# A minibinder against a hemerythrin domain

Our target was a hemerythrin domain-containing protein from Actinomycetota, or possibly one domain of it: MDGLDLLIADHNRFRGIFTRFQEAKDNEDVDEMGELADKLAFELKVHTDLEEKIFYPAVRKLDEEIAEVVDEGLQEHHVGDVLVEEASTLQPGEDEWVAKITVLIESVEHHIDEEEEELFPQVRTKSDAETRAEWGARMEAMKAEQGAPKPADAEKLSLDELKQLASEQQIANRSKMSREDLAAAVDAR

We started from this 66-residue minibinder: MLNLLSEEQLIKLYKKSEHLLEQAEEFYEASKDNKNSKAKFKAIIKFLKYMLRKTGKAIIEKEAKQ

This is the structural model for those sequences.
Amino acid sequence: MDGLDLLIADHNRFRGIFTRFQEAKDNEDVDEMGELADKLAFELKVHTDLEEKIFYPAVRKLDEEIAEVVDEGLQEHHVGDVLVEEASTLQPGEDEWVAKITVLIESVEHHIDEEEEELFPQVRTKSDAETRAEWGARMEAMKAEQGAPKPADAEKLSLDELKQLASEQQIANRSKMSREDLAAAVDAR
Amino acid sequence: MLNLLSEEQLIKLYKKSEHLLEQAEEFYEASKDNKNSKAKFKAIIKFLKYMLRKTGKAIIEKEAKQ
Repeated sequence: MDGLDLLIADHNRFRGIFTRFQEAKDNEDVDEMGELADKLAFELKVHTDLEEKIFYPAVRKLDEEIAEVVDEGLQEHHVGDVLVEEASTLQPGEDEWVAKITVLIESVEHHIDEEEEELFPQVRTKSDAETRAEWGARMEAMKAEQGAPKPADAEKLSLDELKQLASEQQIANRSKMSREDLAAAVDAR
Repeated sequence: MLNLLSEEQLIKLYKKSEHLLEQAEEFYEASKDNKNSKAKFKAIIKFLKYMLRKTGKAIIEKEAKQ
């Protein structure tokens, strides 16, 4: 799978978690809020580790402008790390915890939007499909090692089953996704 | 997503973000020869400007409902 498409699938998966968190808060479902926050924190850490260990080192070599955006992205990862750590000291469901998770969600939304708008188009222009597929394979292998959702988990699901999972998980942009993109975005484990 | 917060929480977040932005801009100017520090404060400034815009919008929306 193309490495950029793998990362975008994660981004759309996170947007689904954000939507479900808002719904859980609206329903005052504190257990679901806590579960979604834990899920986000774990999967975000795996995602940023993929970028820091595989994706960012590879793409920063392509161009100086790309390297500058990568350096900004690393600082945005650090902001997310701090917010996760601060949230871990607070009681799920309390006002201060909700505020901290909300700020975390906004920081992640800002970061993934910046990557899709500023970084990924430049990377796509300055790399070939074979190289991006190599990045994708390495990142998927690391997801497997870390126990995060990955495309192979959904390999035997029908298109209808994938669409159902994507709807349940509120995967962003799911109506425009190919089978391959749906398989990467859903948690089929 | 900031709509989940009360108006009181949003005002507190806005004022904190405004104060942090002023400090970050001062550090950015003070670090003009240090590439790593400049990149750090540039990212922080962009996020805080984003937060001010989003928080300000959320405050206006809550006041309009009253």

The site lay across the target's helices. The binder's N-terminal loop rested against target residues Phe18, Phe21, Gln22, Lys25, Ala99, Thr102 and Ile105. Its first helix touched Val103, and its second ran past Asp71, Glu72, Gln75, His110 and Glu114. The loop and the second helix both reached the target's Glu106.

Every structure and every effect on binding that I describe came from prediction, and none from a laboratory test. A script chose the replacements, applying each set to the best design so far.

## Along the second helix

We began with L48S, and the edited binder was predicted to bind more strongly. Position 48, in the second helix, made no lasting contact with the target as either leucine or serine, so the contacts did not explain the gain. This became the best design so far.

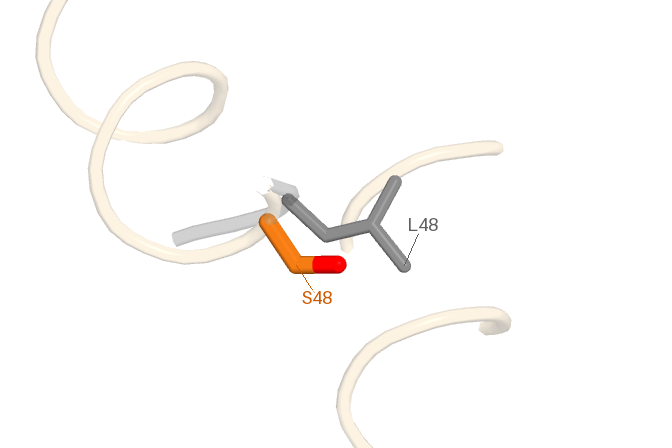
The L48S replacement, with no target residue near enough to draw; close-ups show old side chains in gray, new ones in orange and target residues in blue. Here and below, any dashes link polar atoms that lie close in one sampled model; only those that persist from model to model count as bonds in the text.

Carrying A39W and K42S, the binder formed a far weaker predicted interaction than the best design so far. In the second helix, Ala39 had rested against the target's Asp71, and tryptophan reached Glu68 as well. But where Lys42 had made a salt bridge with Glu72, serine only grazed it. The lost charge pair, the bulky ring among acidic residues, or both could have been responsible.

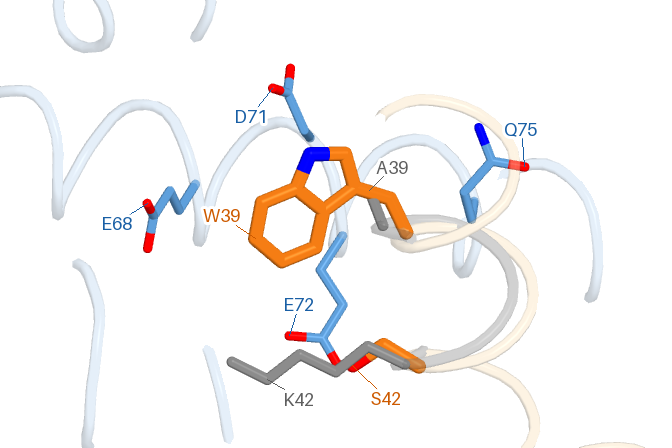
A39W and K42S beside target residues Glu68, Asp71, Glu72 and Gln75.

## The tip of the N-terminal loop

With M1Q and L2S, the model suggested that binding would be severely compromised. Met1 had nestled against the target's Phe18, Gln22, Thr102 and Ile105, with a backbone hydrogen bond to Glu106. Glutamine merely brushed this patch and lost the bond, while serine gave up Leu2's contact with Glu106. Polar side chains probably suited this partly hydrophobic surface poorly, though the two effects could not be separated.

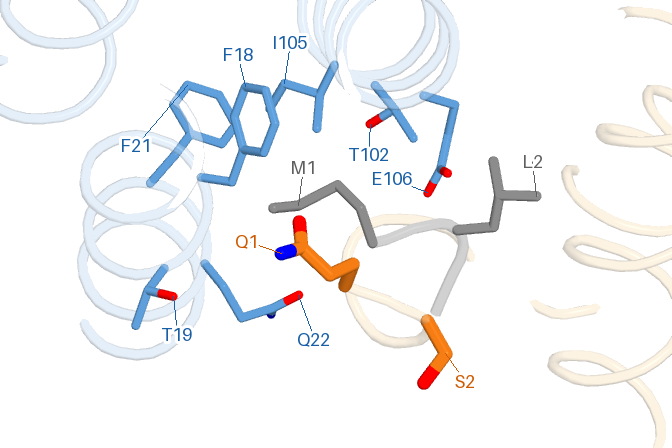
M1Q and L2S near target residues Phe18, Gln22, Thr102, Ile105 and Glu106.

Now, when it came to M1V and L2V, predicted binding got better. Val1 touched less of the target than methionine had, but kept Thr102, Ile105 and the backbone hydrogen bond to Glu106. Val2 stayed against Glu106 and added a backbone hydrogen bond of its own. Valine is nonpolar and restricts backbone motion, which may have helped hold the loop in place. Both replacements were carried forward.

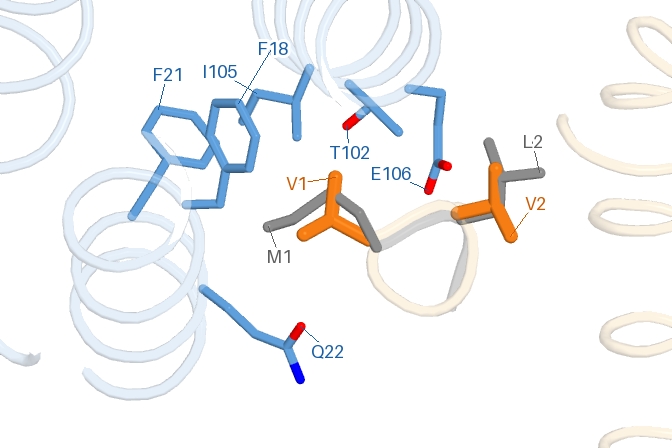
M1V and L2V with target residues Phe18, Thr102, Ile105 and Glu106.

Modelled engagement of the target by the L5R variant waned sharply. Leu5, further along the loop, had lain against the target's Ala99 and Thr102. With arginine there, the model could no longer place the binder reliably. A long, charged side chain was presumably a poor match for those small, uncharged neighbours.

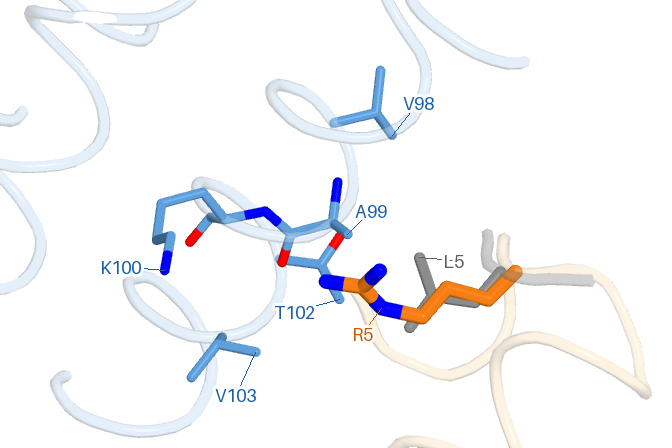
L5R, overlaid on the earlier pose, beside target residues Val98, Ala99, Thr102 and Val103.

Then came V1M with V2P, and the predicted advantage went to the best design so far, by a wide margin. Met1 kept the backbone bond to the target's Glu106 but lost valine's contacts with Thr102 and Ile105. Pro2 made no lasting contact. Proline lacks an amide hydrogen and constrains the backbone, so I suspected it more than methionine, which had fitted here at the start.

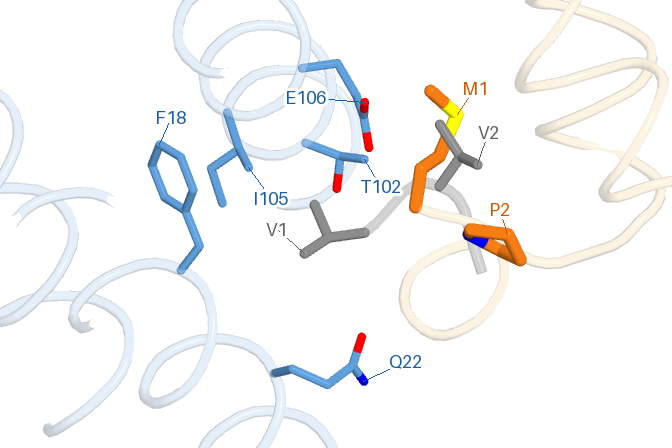
V1M and V2P near target residues Thr102, Ile105 and Glu106.

## Around the target's Thr102, Val103 and Glu106

Edited by M51Q, the binder was expected to bind much less strongly. Met51, in the second helix, had leaned against the target's Glu106, and in the starting design against Val103 too. The glutamine variant had no dependable docked position. The two side chains are similar in length, so the likely problem was a polar amide in a partly buried spot.

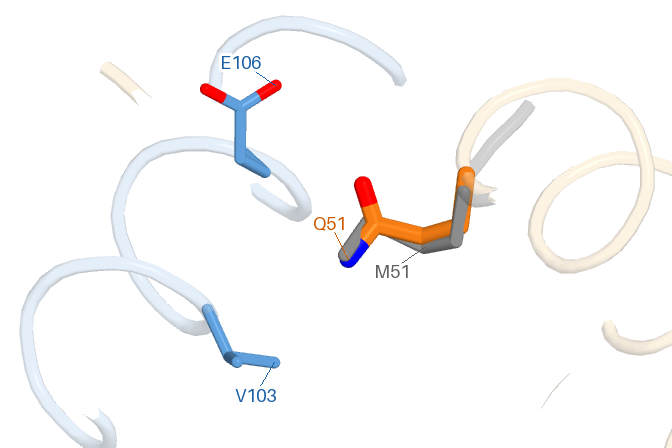
M51Q with target residues Val103 and Glu106.

A design carrying N3F and L5E formed a much weaker computed interaction than the best design so far. Asn3 had only skimmed the target's Gln22, whereas Leu5 had covered Ala99 and Thr102. The new complex was too uncertain to read contacts from. A charge at position 5 again seemed a plausible cause, although phenylalanine may have contributed.

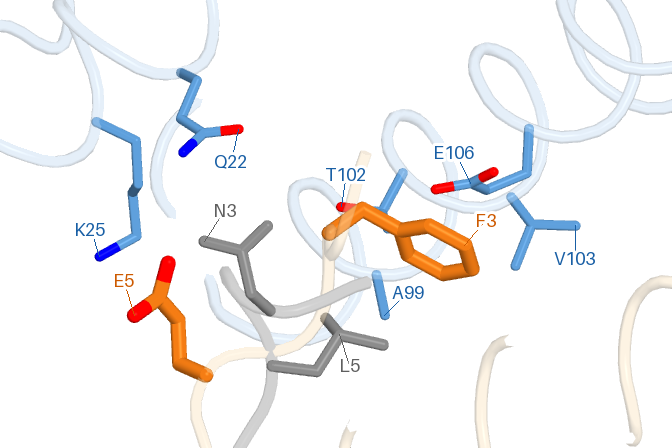
N3F and L5E, overlaid on the earlier pose, near target residues Gln22, Ala99 and Thr102.

With L13I and K54E, binding was predicted to be badly compromised. Leu13, in the first helix, had sat against the target's Val103, which isoleucine hardly reached. Lys54, in the second helix, had formed a salt bridge with Glu106, and glutamate put a like charge there instead. Either change could have hurt, despite new contacts from Leu5 to the target's Val98 and from Gln9 to the backbone of its Asp95.

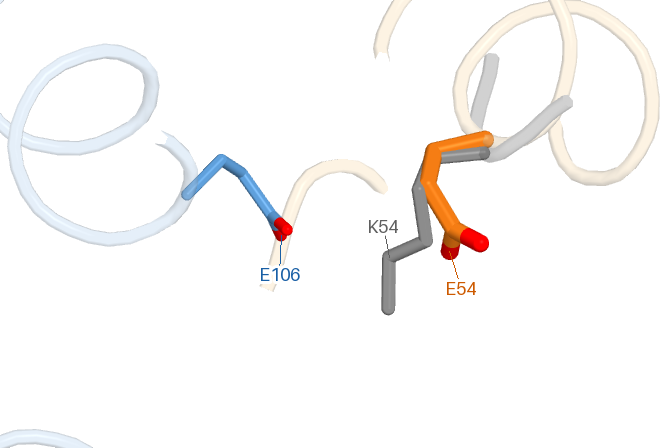
K54E beside the target's Glu106.

As for L4E with K54L, modelled binding got far worse, and no trustworthy arrangement emerged. Leu4 had fitted against the target's Phe21, Gln22 and Lys25, where a carboxylate would be a poor partner for the aromatic ring. Leucine at 54 could not make the salt bridge to Glu106. With both changed together, I could not divide the blame.

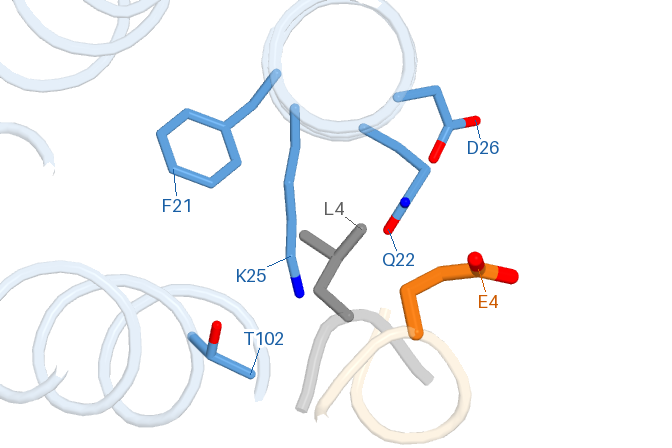
L4E near target residues Phe21, Gln22, Lys25 and Asp26.

Predicted engagement by the L5M variant fell steeply. Methionine touched the target's Ala99 and Thr102 just as leucine had, although the binder's Leu13 lost contact with Val103. That hardly accounted for so large a drop. Still, being hydrophobic was evidently not enough at position 5, and leucine's branched shape may have mattered.

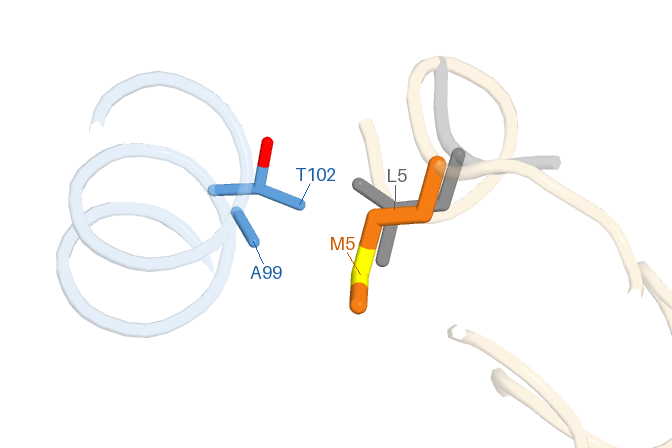
L5M against target residues Ala99 and Thr102.

## From the acidic rim to His110

For A24S with K35R against the best design so far, the predicted advantage went to the variant. Position 24, in the first helix, stayed clear of the target with either residue. In the second helix, Lys35 had made no lasting contact, but arginine formed a salt bridge with the target's Glu64. Its broad, charged tip plausibly suited this acidic rim, though it was never tried alone. Both replacements were kept.

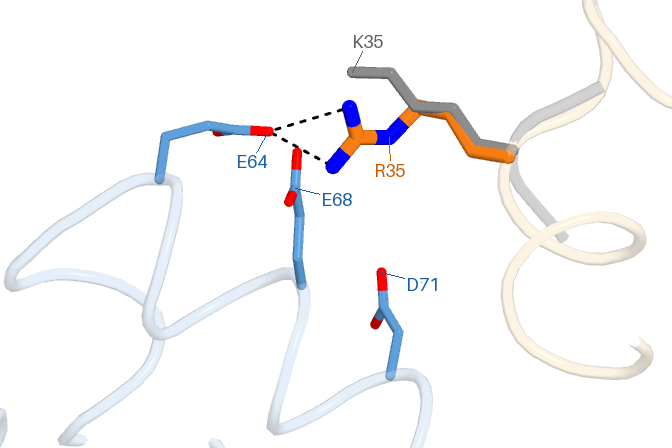
K35R with target residues Glu64, Glu68 and Asp71.

Edited by M51K and K54R, the binder was predicted to bind far less strongly. Met51 and Lys54 had both met the target's Glu106, one by close packing and the other by a salt bridge. Afterwards the model could not settle on a placement. Arginine preserved the charge at 54, so the likelier cause was losing the nonpolar methionine, as with M51Q.

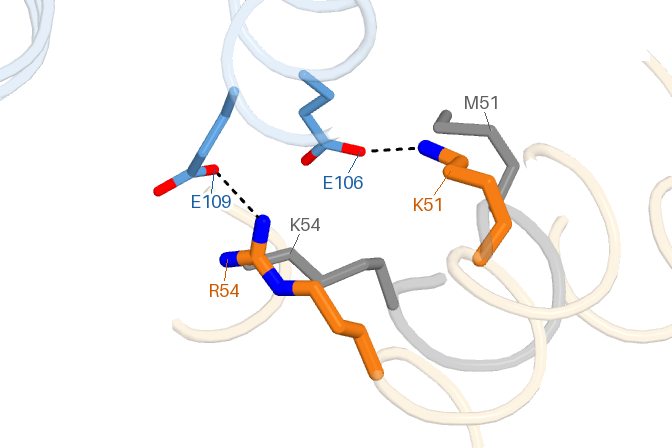
M51K and K54R near target residues Glu106 and Glu109.

Carrying V1M alone, the binder formed a predicted interaction that roughly matched that of the best design so far. Methionine retained valine's contacts with the target's Thr102 and Ile105 and the backbone bond to Glu106, and spread to Phe18 and Gln22. That extra reach brought no clear benefit, so Val1 stayed. The tie also pointed to proline as the trouble in the earlier V1M and V2P design.

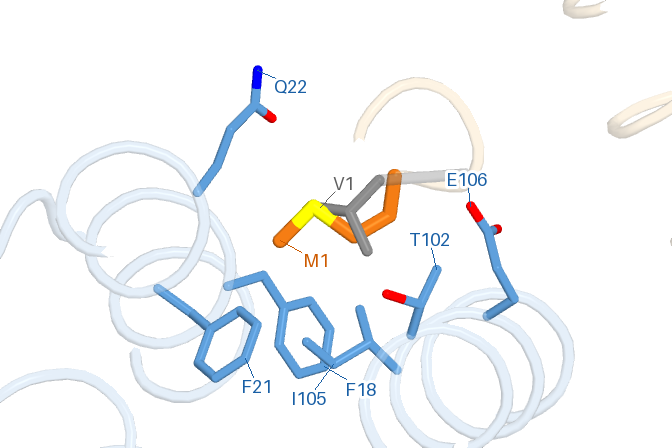
V1M among target residues Phe18, Gln22, Thr102, Ile105 and Glu106.

With V2Y and F47H, the computed binding was heavily compromised, leaving no credible model of the complex. Val2 had held the loop against the target's Glu106, and Phe47, in the second helix, had lain against Ser107 and His110. Tyrosine may have been too bulky, or histidine too short to fill phenylalanine's place, and this design could not tell us which.

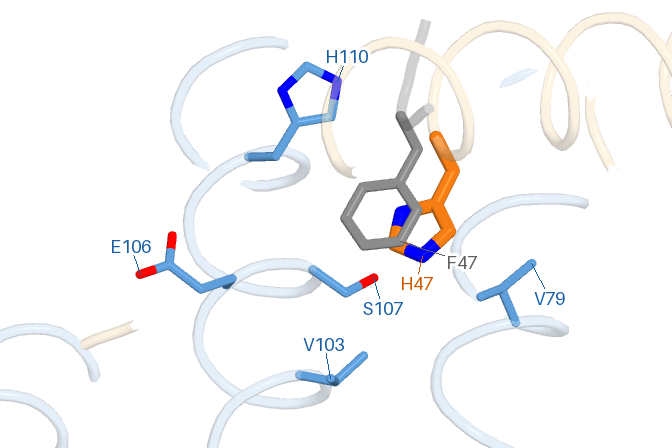
F47H beside target residues Val79, Val103, Ser107 and His110.

When it came to F47R and K54R, predicted binding stayed about where it was. Arg47 kept phenylalanine's contact with the target's His110, reached Val79 and hydrogen-bonded to Ser107. Arg54 preserved the salt bridge with Glu106. Elsewhere, the binder's Met51 gained Ser107, while Leu13 lost Val103 and Lys42 lost its bridge to Glu72. Gains and losses may have cancelled, and neither replacement was kept. An aromatic ring at 47 was apparently not essential.

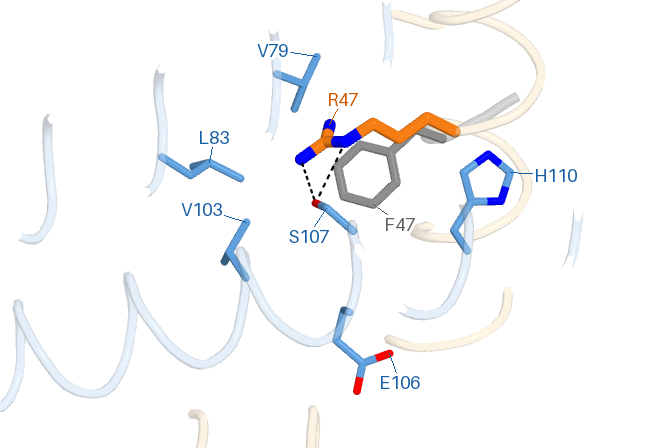
F47R with target residues Val79, Ser107 and His110.

## The loop beside the target's Val98

Modelled engagement by the variant with L4I and N36E intensified. Ile4 kept leucine's contacts with the target's Phe21, Gln22 and Lys25, and added Val98. The binder's Val1 also gained Phe18, and Phe47 gained Val103. Position 36, in the second helix, only brushed Gln75 before and after. A snugger hydrophobic fit of the loop was a reasonable reading, although the glutamate could have helped. This became the best design so far.

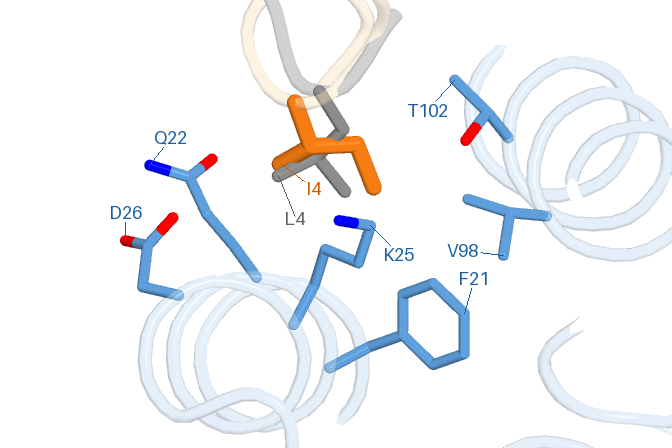
L4I among target residues Phe21, Gln22, Lys25 and Val98.

In the comparison with L5A, the predicted advantage went to the best design so far. Leu5 had by now spanned the target's Val98, Ala99 and Thr102, while alanine reached only Ala99. The binder's Gln9 picked up Ala99, but Val1 lost Phe18 and Thr102, and Ile4 lost Val98, suggesting that leucine had supported the whole loop. The penalty was milder than with arginine or methionine, perhaps because a gap was easier to tolerate than a misfit.

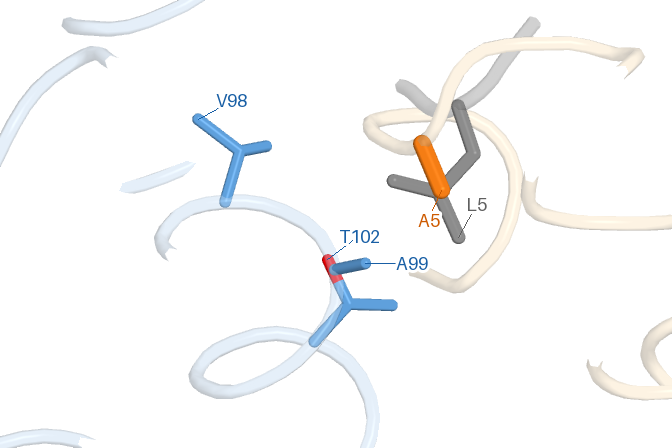
L5A beside target residues Val98, Ala99 and Thr102.

## The whole interface

The best design overall carried M1V, L2V, L4I, A24S, K35R, N36E and L48S. It was predicted to bind far better than the starting design, with a confidently modelled interface.

Its sequence was: VVNILSEEQLIKLYKKSEHLLEQSEEFYEASKDNRESKAKFKAIIKFSKYMLRKTGKAIIEKEAKQ

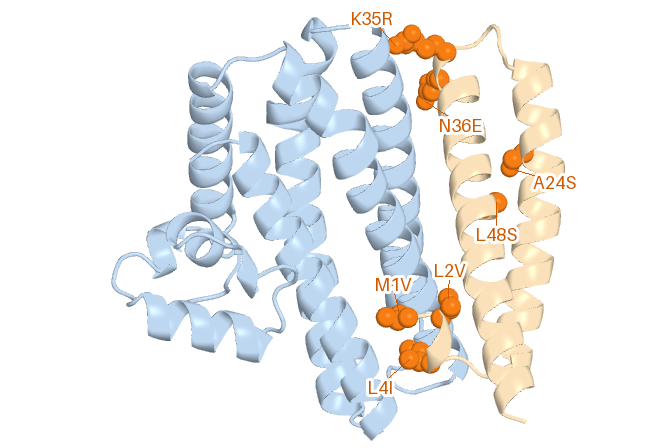
The final complex, with the target in pale blue, the binder in pale orange and side chains that differ from the start as orange spheres.

So what did this target want? The predictions favored a closely fitted, nonpolar N-terminal loop. That meant valine or methionine at binder position 1, against the target's Thr102 and Ile105, and valine at 2, with backbone hydrogen bonds from both positions to Glu106. It also meant isoleucine or leucine at 4, against Phe21, and leucine at 5, over Val98, Ala99 and Thr102, where nothing else we tried did as well.

In the helices, the predictions favored keeping Leu13 against the target's Val103, Met51 against Glu106, and a large side chain, phenylalanine or arginine, at 47 beside Ser107 and His110. Positive residues suited the acidic surface: Arg35 by the target's Glu64 and Asp71, despite its nearby Arg60, Lys42 by Glu72, and lysine or arginine at 54 by Glu106. Much of that evidence came from paired replacements. The binder's Lys46, bridging Glu72 and Glu114, and Tyr50, hydrogen-bonded to Glu106, also carried the interface but were never varied.

The predictions argued against polar or charged replacements at 1, 2, 4, 5 and 51, proline at 2, any change of shape at 5, and giving up the positive charges that faced the target's Glu72 and Glu106.